# Substitutions in a nanobody designed against a lysyl-tRNA ligase

The target was lysyl-tRNA ligase from Halobacteria, possibly a single domain of it.

Target sequence: MTDLPDAEFDDDTGRALDELADVVEAGHGGEAIQSEIFETAREHDLDPGDLFTAGYRLFFDTDQGPKLGPFLAELDREFVVRRLRREG

Starting nanobody, numbered sequentially along the chain: QVQLVESGGGLVQPGGSLRLSCAASGFTIGDYVMAWFRQAPGKEREGVSWLIGSTGFRTYVDSVKDRFTISRHNANNTVYLQMNMLKPEDTAIYYCAAFDLSGDPVRRSAKTYWGQGTQVTVSS

Structure prediction before any mutation:
């Protein structure tokens, strides 16, 4: 039905994903993105594992994946930002 | 029609080696993220290795790092997993997967494709 995985995110997770998208849009490298996942989860009172799982759902339609920061840094940046914002 | 066909599985002794192949048709592997997953009896499917087709970037889970190597041959549209120093805990069905993460606005696909799997058994 949709091009995006059908994943349900609560408001805190959604805001965290949007903040992560801003970090990626700014052009940070893979290790910085990885560190920001932890920082963003903490800022939103989330378990970092839940934010990683949200990312894996968005990109792989799975609960598991590679080390996410360095992996996302190797993809097209505009696409990563769009996916994290759940825009396509 | 998109198809992923794994081959190369089998029975091997601990310390042995196997090379798995994943022949892809219906798409170009260079445009996809190719991956190997595995599922042992009674366990959830887990990722093993990923290769970004466009850049050649490769990564592995820690448990297979330095023992497994993902590679590709673009002319044959085939991805490989070289598995060395095999251990009994590597026993599983191994699946090839493809993820469209290219960002190409012309190609609209969020589809994930999976193969049928090939059995790897490591037994003393």
């Amino acid at each position: 039905m949709t091009d995006l995985p059908d994943a349900e995110f609560d408001d805190d997770t959604g805001r965290a994903l949007d903040e992560l998208a801003d970090v990626v849009e700014a052009g940070h490298g893979g290790e910085a993105i990885q560190s920001e996942i932890f920082e963003t989860a903490r800022e939103h009172d989330l378990d970092p594992g839940d934010l990683f799982t949200a990312g894996y759902r968005l990109f792989f339609d799975t609960d598991q994946g590679p080390k996410l920061g360095p992996f996302l840094a190797e993809l097209d940046r505009e696409f990563v930002v769009r996916r994290l914002r759940r825009e396509g | 029609q998109v198809q992923l066909v794994e081959s190369g599985g089998g029975l091997v002794q601990p310390g042995g080696s196997l090379r798995l192949s994943c022949a892809a048709s219906g798409f170009t592997i260079g445009d996809y993220v190719m991956a190997w997953f595995r599922q042992a009896p009674g366990k959830e499917r887990e990722g093993v290795s990923w290769l970004i087709g466009s850049t050649g970037f490769r990564t592995y889970v820690d448990s297979v790092k330095d023992r497994f190597t993902i590679s590709r041959h673009n002319a044959n549209n085939t991805v490989y997993l070289q598995m060395n120093m095999l251990k009994p805990e590597d026993t599983a069905i191994y699946y090839c997967a493809a993820f469209d993460l290219s960002g190409d606005p012309v190609r609209r696909s969020a589809k994930t494709y999976w193969g049928q799997g090939t059995q790897v058994t490591v037994s003393s």

All structures were predicted, and every outcome came from comparing computed interface scores, not from measurement.

## Step 1: F99V and K111R

In the binder's CDR3, Phe99 lay against target Phe60, while Lys111 had no stable partner. Predicted affinity increased, and the variant became the working design. In a shifted pose, Val99 still met target Phe60, Arg111 reached target Met1 and Leu4, and binder Ala110 settled against target Phe59 and Phe60. The smaller valine may have let the loop reseat, although neither substitution was tested alone.

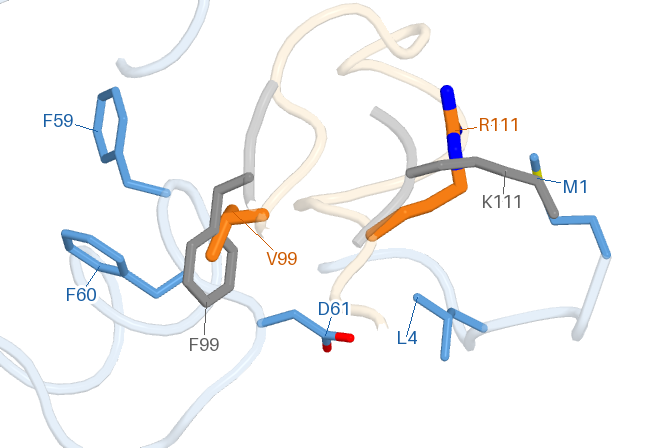
F99V and K111R with target Met1, Leu4 and Phe60, showing old side chains in gray, new ones in orange and target residues in blue. Throughout, dashed lines are the polar contacts of just the one model drawn; only those that persist from model to model count as bonds in the text.

## Step 2: R111F

Binder Arg111 rested on target Met1 and Leu4. Its replacement was inferior by the score. Phe111 found no lasting contact, the pose moved, and binder Ala110 left target Phe59. A flexible, positive side chain probably suited the target's acidic N-terminal stretch better than a rigid ring.

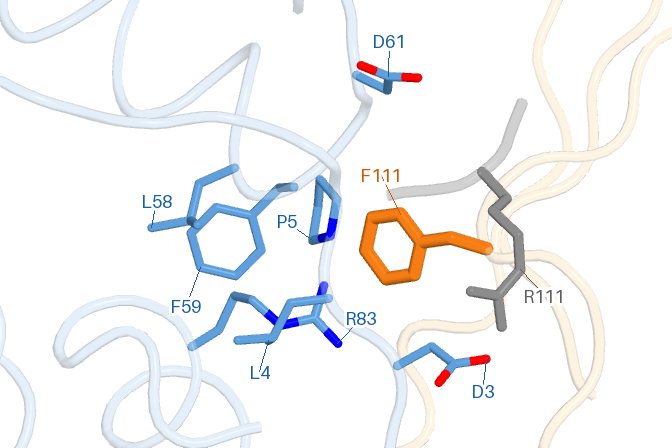
R111F with target Asp3, Leu4 and Asp61.

## Step 3: V99T and R107L

Binder Val99 contacted target Phe60, and Arg107 grazed target Asp6. Predicted affinity was essentially unchanged, so the working design stayed. Thr99, similar in shape to valine, kept the contact, while Leu107 remained peripheral.

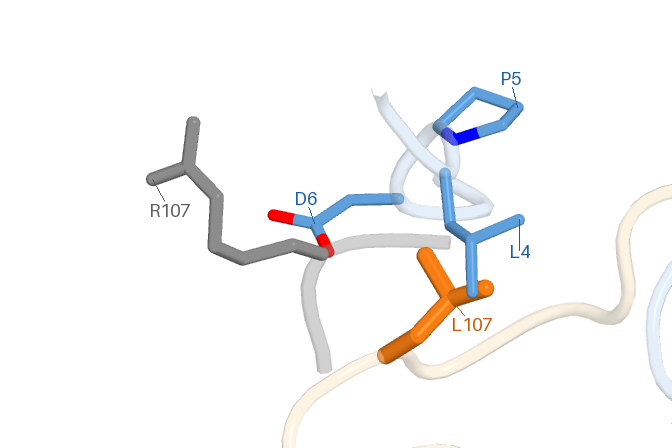
R107L with target Leu4, Pro5 and Asp6, the old binder overlaid on the new pose.

## Step 4: T112V

Binder Thr112 hydrogen-bonded to the backbone of target Phe60. With valine there, the design was less likely to bind, by the model. Val112 touched target Asp61 but lacked that bond. Because valine is nearly threonine's size, the missing hydroxyl was the likely cause.

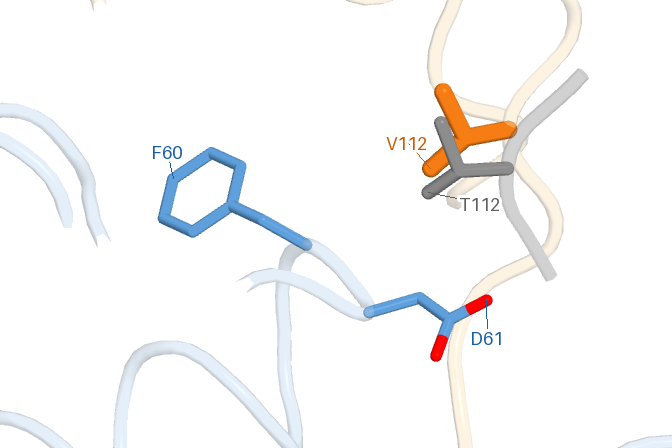
T112V with target Phe60 and Asp61.

## Step 5: L101Y and R111G

Binder Leu101 sat against target Phe59, Leu75 and Phe79, and Arg111 against target Met1 and Leu4. Predicted affinity decreased sharply. Tyr101 lost target Phe59, Gly111 made no steady contact, and the shifted pose put binder Glu44 near the like-charged target Asp63. Either substitution could have unseated CDR3.

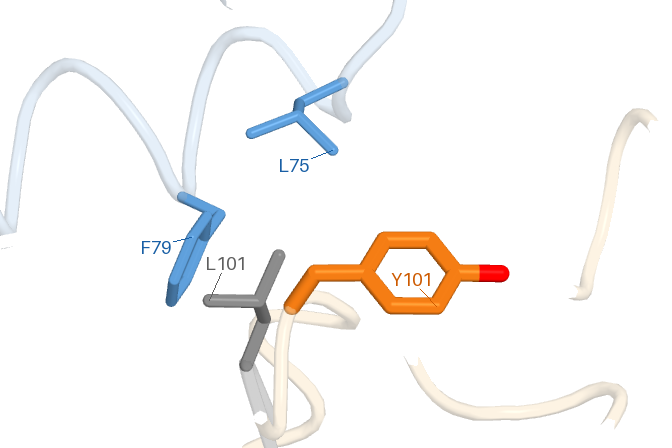
L101Y with target Leu75 and Phe79, the old binder overlaid on the new pose.

## Step 6: W50M and R107G

Binder Trp50, in CDR2, covered target Phe60, Gly65 and Pro66; Arg107 only brushed target Asp6. The pair proved far inferior by the score. Met50 reached target Phe71 but left Gly65, and binder Phe57 lost target Phe71. Methionine may have been a poor substitute for the broad indole, or glycine may have loosened CDR3.

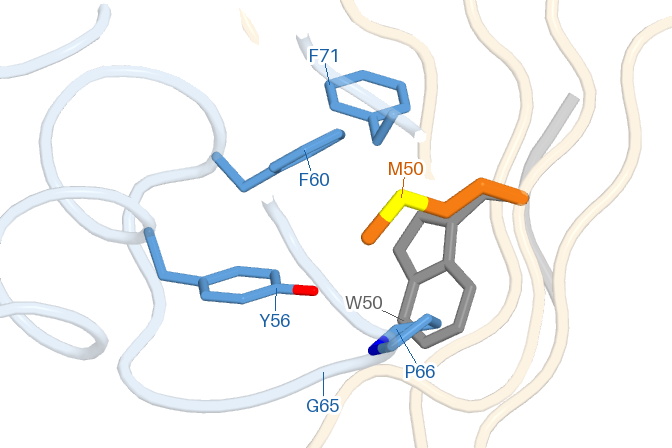
W50M with target Phe60, Gly65, Pro66 and Phe71.

## Step 7: L101W and T112S

Binder Leu101 contacted target Phe59, Leu75 and Phe79, while Thr112 bonded to the target's Phe60 backbone. Predicted affinity decreased. Trp101 kept leucine's partners and added a hydrogen bond to the target's Phe59 backbone, and Ser112 bonded to target Asp61 instead of Phe60. These contacts did not readily explain the decline.

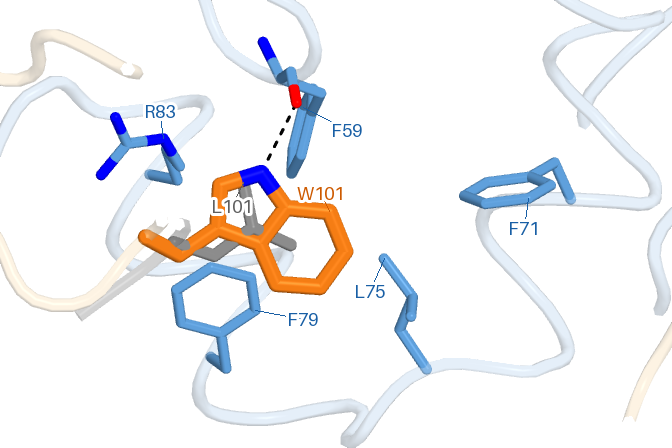
L101W with target Phe59, Leu75 and Phe79.

## Step 8: F57K and T112I

Binder Phe57, in CDR2, leaned on target Phe71 and Glu74, and Thr112 bonded to the target's Phe60 backbone. By the model, this variant was much less likely to bind. Its pose was too uncertain to assign contacts, though removing both an aromatic ring and a hydroxyl plausibly weakened separate anchors.

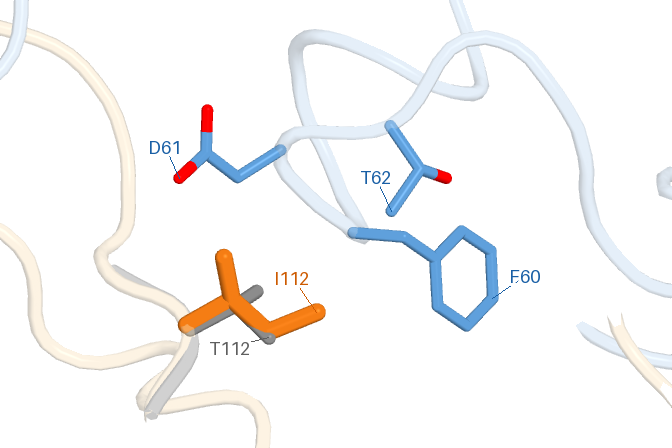
T112I with target Phe60, Asp61 and Thr62, the variant overlaid on the earlier pose.

## Step 9: R108D and R111Y

The backbone of binder Arg108 hydrogen-bonded to target Asp6, and Arg111 met target Met1 and Leu4. A large decrease in predicted affinity followed. The model could not place the variant reliably. Losing positive charges and adding a negative one may have been costly beside the acidic N-terminal stretch.

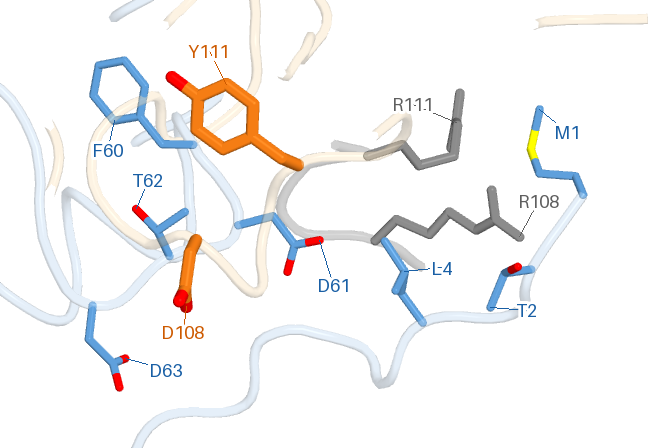
R108D and R111Y with target Met1, Leu4 and Asp61, the variant overlaid on the earlier pose.

## Step 10: D104N and V106S

In CDR3, binder Asp104 had no regular partner, and Val106 skimmed target Asp6 and Gly88. The variant was superior by the score and became the working design. Neither new residue held a contact, but binder Thr112 gained packing and a backbone hydrogen bond with target Asp61, and binder Trp114 reached target Met1. The benefit seemed indirect, perhaps from reduced negative charge or an altered loop shape.

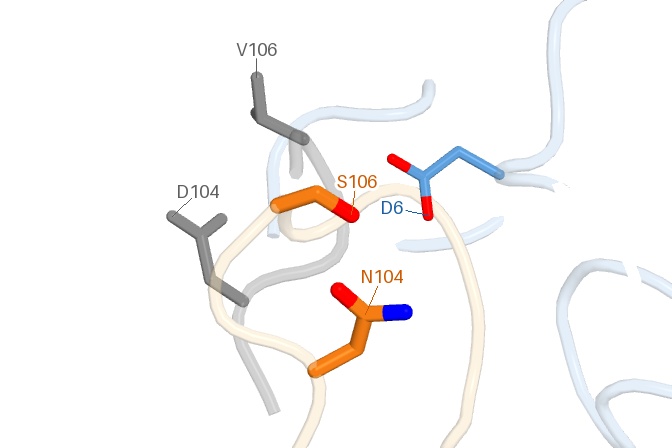
D104N and V106S with target Asp6, the old binder overlaid on the new pose.

## Step 11: G30S and T112K

Binder Gly30, in CDR1, had no steady contact, whereas Thr112 bonded to target Phe60 and Asp61. The model rated the variant less likely to bind. Ser30 remained unengaged. Lys112 bonded to the backbone of both target residues, but the pose shifted and binder Ala110 lost its backbone bond with target Leu58. Lysine was possibly too long for this site.

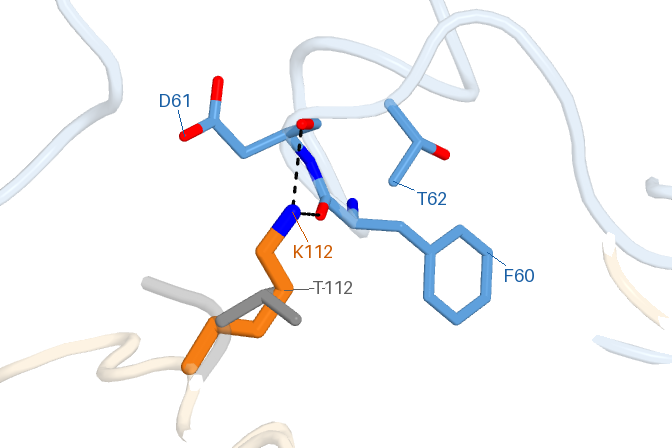
T112K with target Phe60, Asp61 and Thr62.

## Step 12: L101R and A110I

Binder Leu101 touched target Phe59, Leu75 and Phe79 and made a backbone bond to Arg83. Binder Ala110 lay against target Phe59 and Phe60, pairing backbones with Leu58. Together, the substitutions decreased predicted affinity. Arg101 retained only target Phe79, and Ile110 lost target Leu58 and Phe59. Both charge on a hydrophobic patch and bulk at close quarters could have contributed.

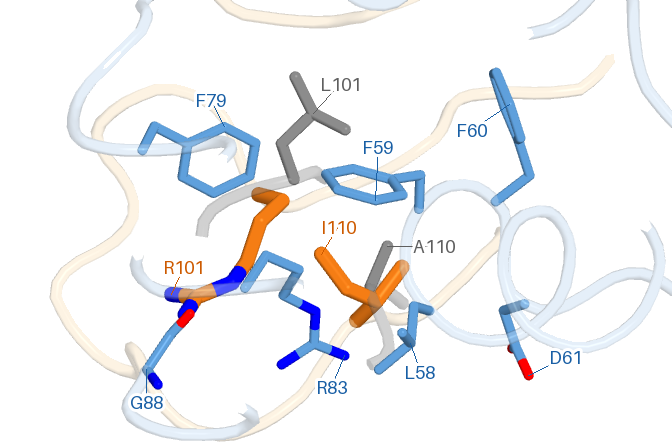
L101R and A110I with target Leu58, Phe59, Phe60 and Phe79.

## Step 13: V33F and R111S

Binder Val33, in CDR1, touched target Phe71, and Arg111 by now formed a salt bridge with target Asp3. The result was markedly inferior by the score. Phe33 extended to target Phe60 and Leu75, but Ser111 had no partner, and binder Leu101 and Ala110 lost their backbone bonds. Crowding, the missing salt bridge or both probably outweighed the added packing.

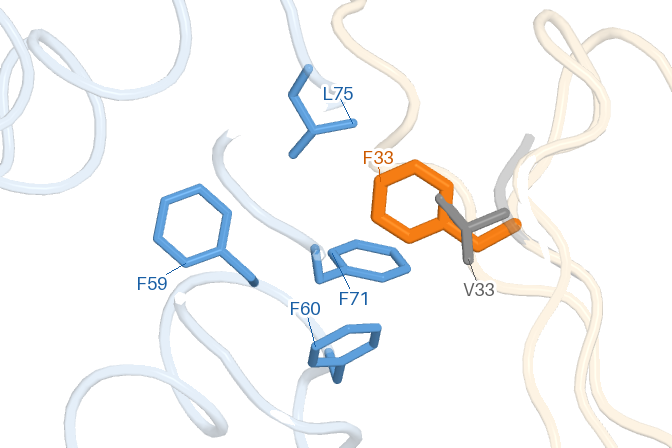
V33F with target Phe60, Phe71 and Leu75.

## Step 14: V33G and R108W

Binder Val33 met target Phe71, while Arg108 lightly touched target Asp6, Glu8, Leu58 and Arg83. Binding became far less likely, by the model. Gly33 lost its contact, and Trp108 lay against target Asp3, Phe79, Arg83 and Gly88 in a shifted pose. Binder Trp50 left target Phe60, suggesting that the new packing came at the expense of the central fit.

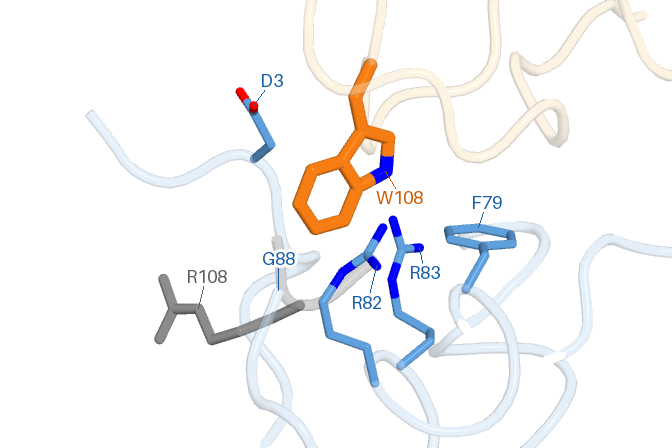
R108W with target Asp3, Phe79, Arg83 and Gly88, the old binder overlaid on the new pose.

## Step 15: S102A

Binder Ser102, in CDR3, made only glancing contact with target Arg83. Predicted affinity increased, and the substitution was carried into the working design. Ala102 touched the same residue just as lightly, so the contacts offered no explanation.

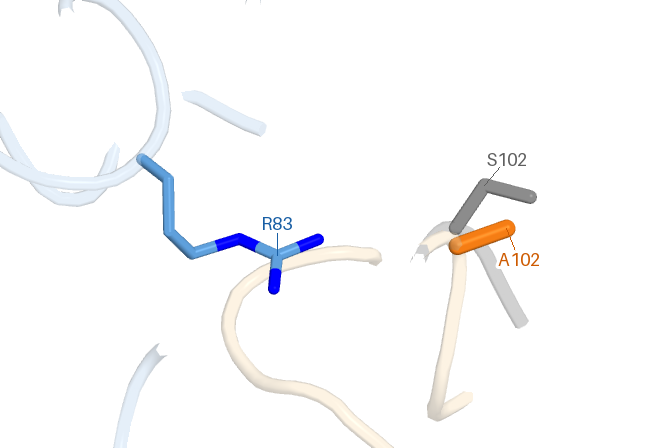
S102A with target Arg83.

## Step 16: F57H and R108E

Binder Phe57 rested on target Phe71 and Glu74, and Arg108 lay loosely by target Asp6, Leu58, Arg83 and Arg86. This combination greatly decreased predicted affinity. His57 lost target Phe71, and Glu108 merely brushed target Ala7 and Leu58. Poorer aromatic packing and charge reversal near target Asp6 were both plausible causes.

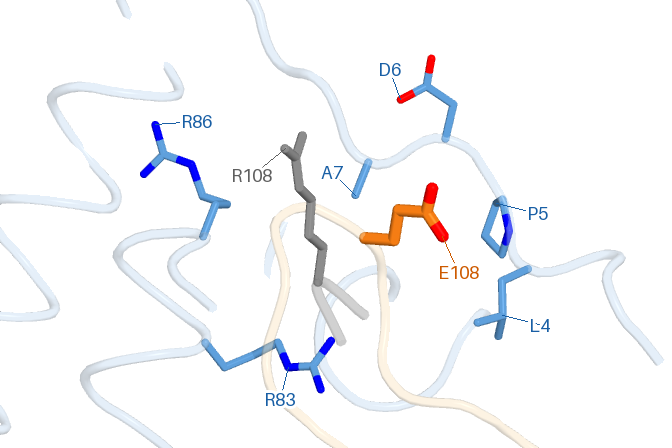
R108E with target Asp6, Ala7, Arg83 and Arg86.

## Step 17: W50Y and A110Y

Binder Trp50 spanned target Phe60, Gly65 and Pro66, and Ala110 engaged target Leu58, Phe59 and Phe60. By the score, the variant was greatly inferior. Tyr50 kept tryptophan's partners and added target Phe71, but Tyr110 moved to target Leu4, Phe79, Arg83 and Gly88 as the pose shifted. Like isoleucine, it lost the backbone pairing with target Leu58, suggesting little room at position 110.

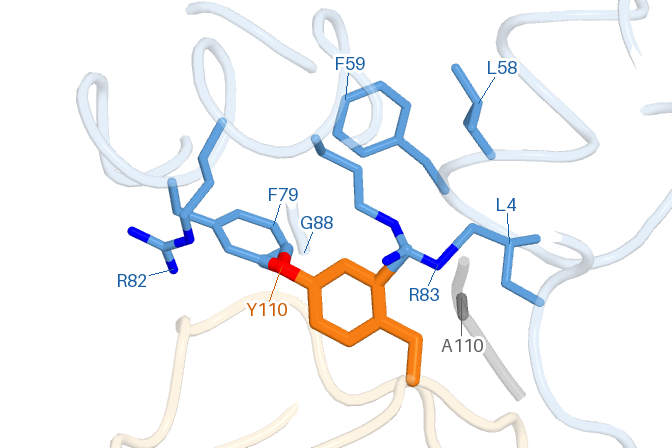
A110Y with target Leu4, Leu58, Phe79 and Arg83.

## Step 18: T55N and T112Q

Binder Thr55, in CDR2, grazed target Glu74, and Thr112 bonded to target Phe60 and Asp61. The model judged the variant much less likely to bind. Asn55 hydrogen-bonded to target Glu74, and Gln112 kept the Phe60 bond but lost Asp61. The pose moved, and binder Gly47 and Leu101 lost backbone bonds. As with lysine, a longer side chain at 112 may have displaced the loop.

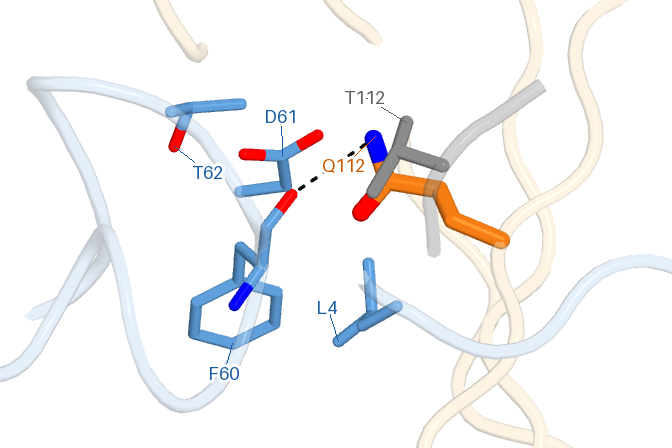
T112Q with target Leu4, Phe60 and Asp61.

## The resulting design

The best design came from step 15 and carried F99V, S102A, D104N, V106S and K111R. It was far superior to the start by the score, with a confidently predicted interface.

Final sequence: QVQLVESGGGLVQPGGSLRLSCAASGFTIGDYVMAWFRQAPGKEREGVSWLIGSTGFRTYVDSVKDRFTISRHNANNTVYLQMNMLKPEDTAIYYCAAVDLAGNPSRRSARTYWGQGTQVTVSS

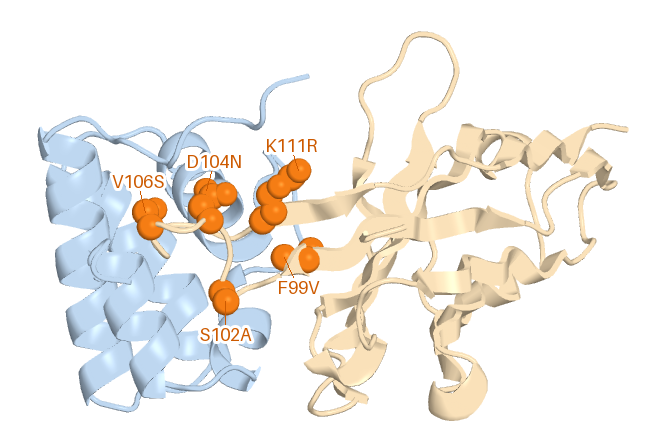
The final complex, with the target in pale blue, the binder in pale orange and side chains differing from the start as orange spheres.

## What the target wanted from a binder

The predictions favored a closely fitted hydrophobic center: binder Trp50 over target Phe60, Gly65 and Pro66; binder Val33, Ile52 and Phe57 around target Phe71; a compact binder residue at 99 against target Phe60; and binder Leu101 on target Leu75 and Phe79.

They also favored a specific CDR3 edge. Small Ala110 paired backbones with target Leu58, Arg111 formed salt bridges with target Asp3 and Asp61, and Thr112 offered a hydroxyl on a short side chain beside target Phe60 and Asp61. In the framework, binder Arg45 and Gly47 added backbone bonds to target Gln64. Small or neutral residues at binder positions 102, 104 and 106 accompanied gains despite making little contact.

The predictions disfavored exchanging Arg111 for uncharged residues or replacing Thr112, each supported by a single substitution. On the weaker evidence of paired substitutions, they also disfavored bulk at 101 or 110, acidic or bulky aromatic residues at 108, and replacing Val33, Trp50 or Phe57. New contacts did not compensate in the model when the backbone hydrogen bonds of CDR3 were lost.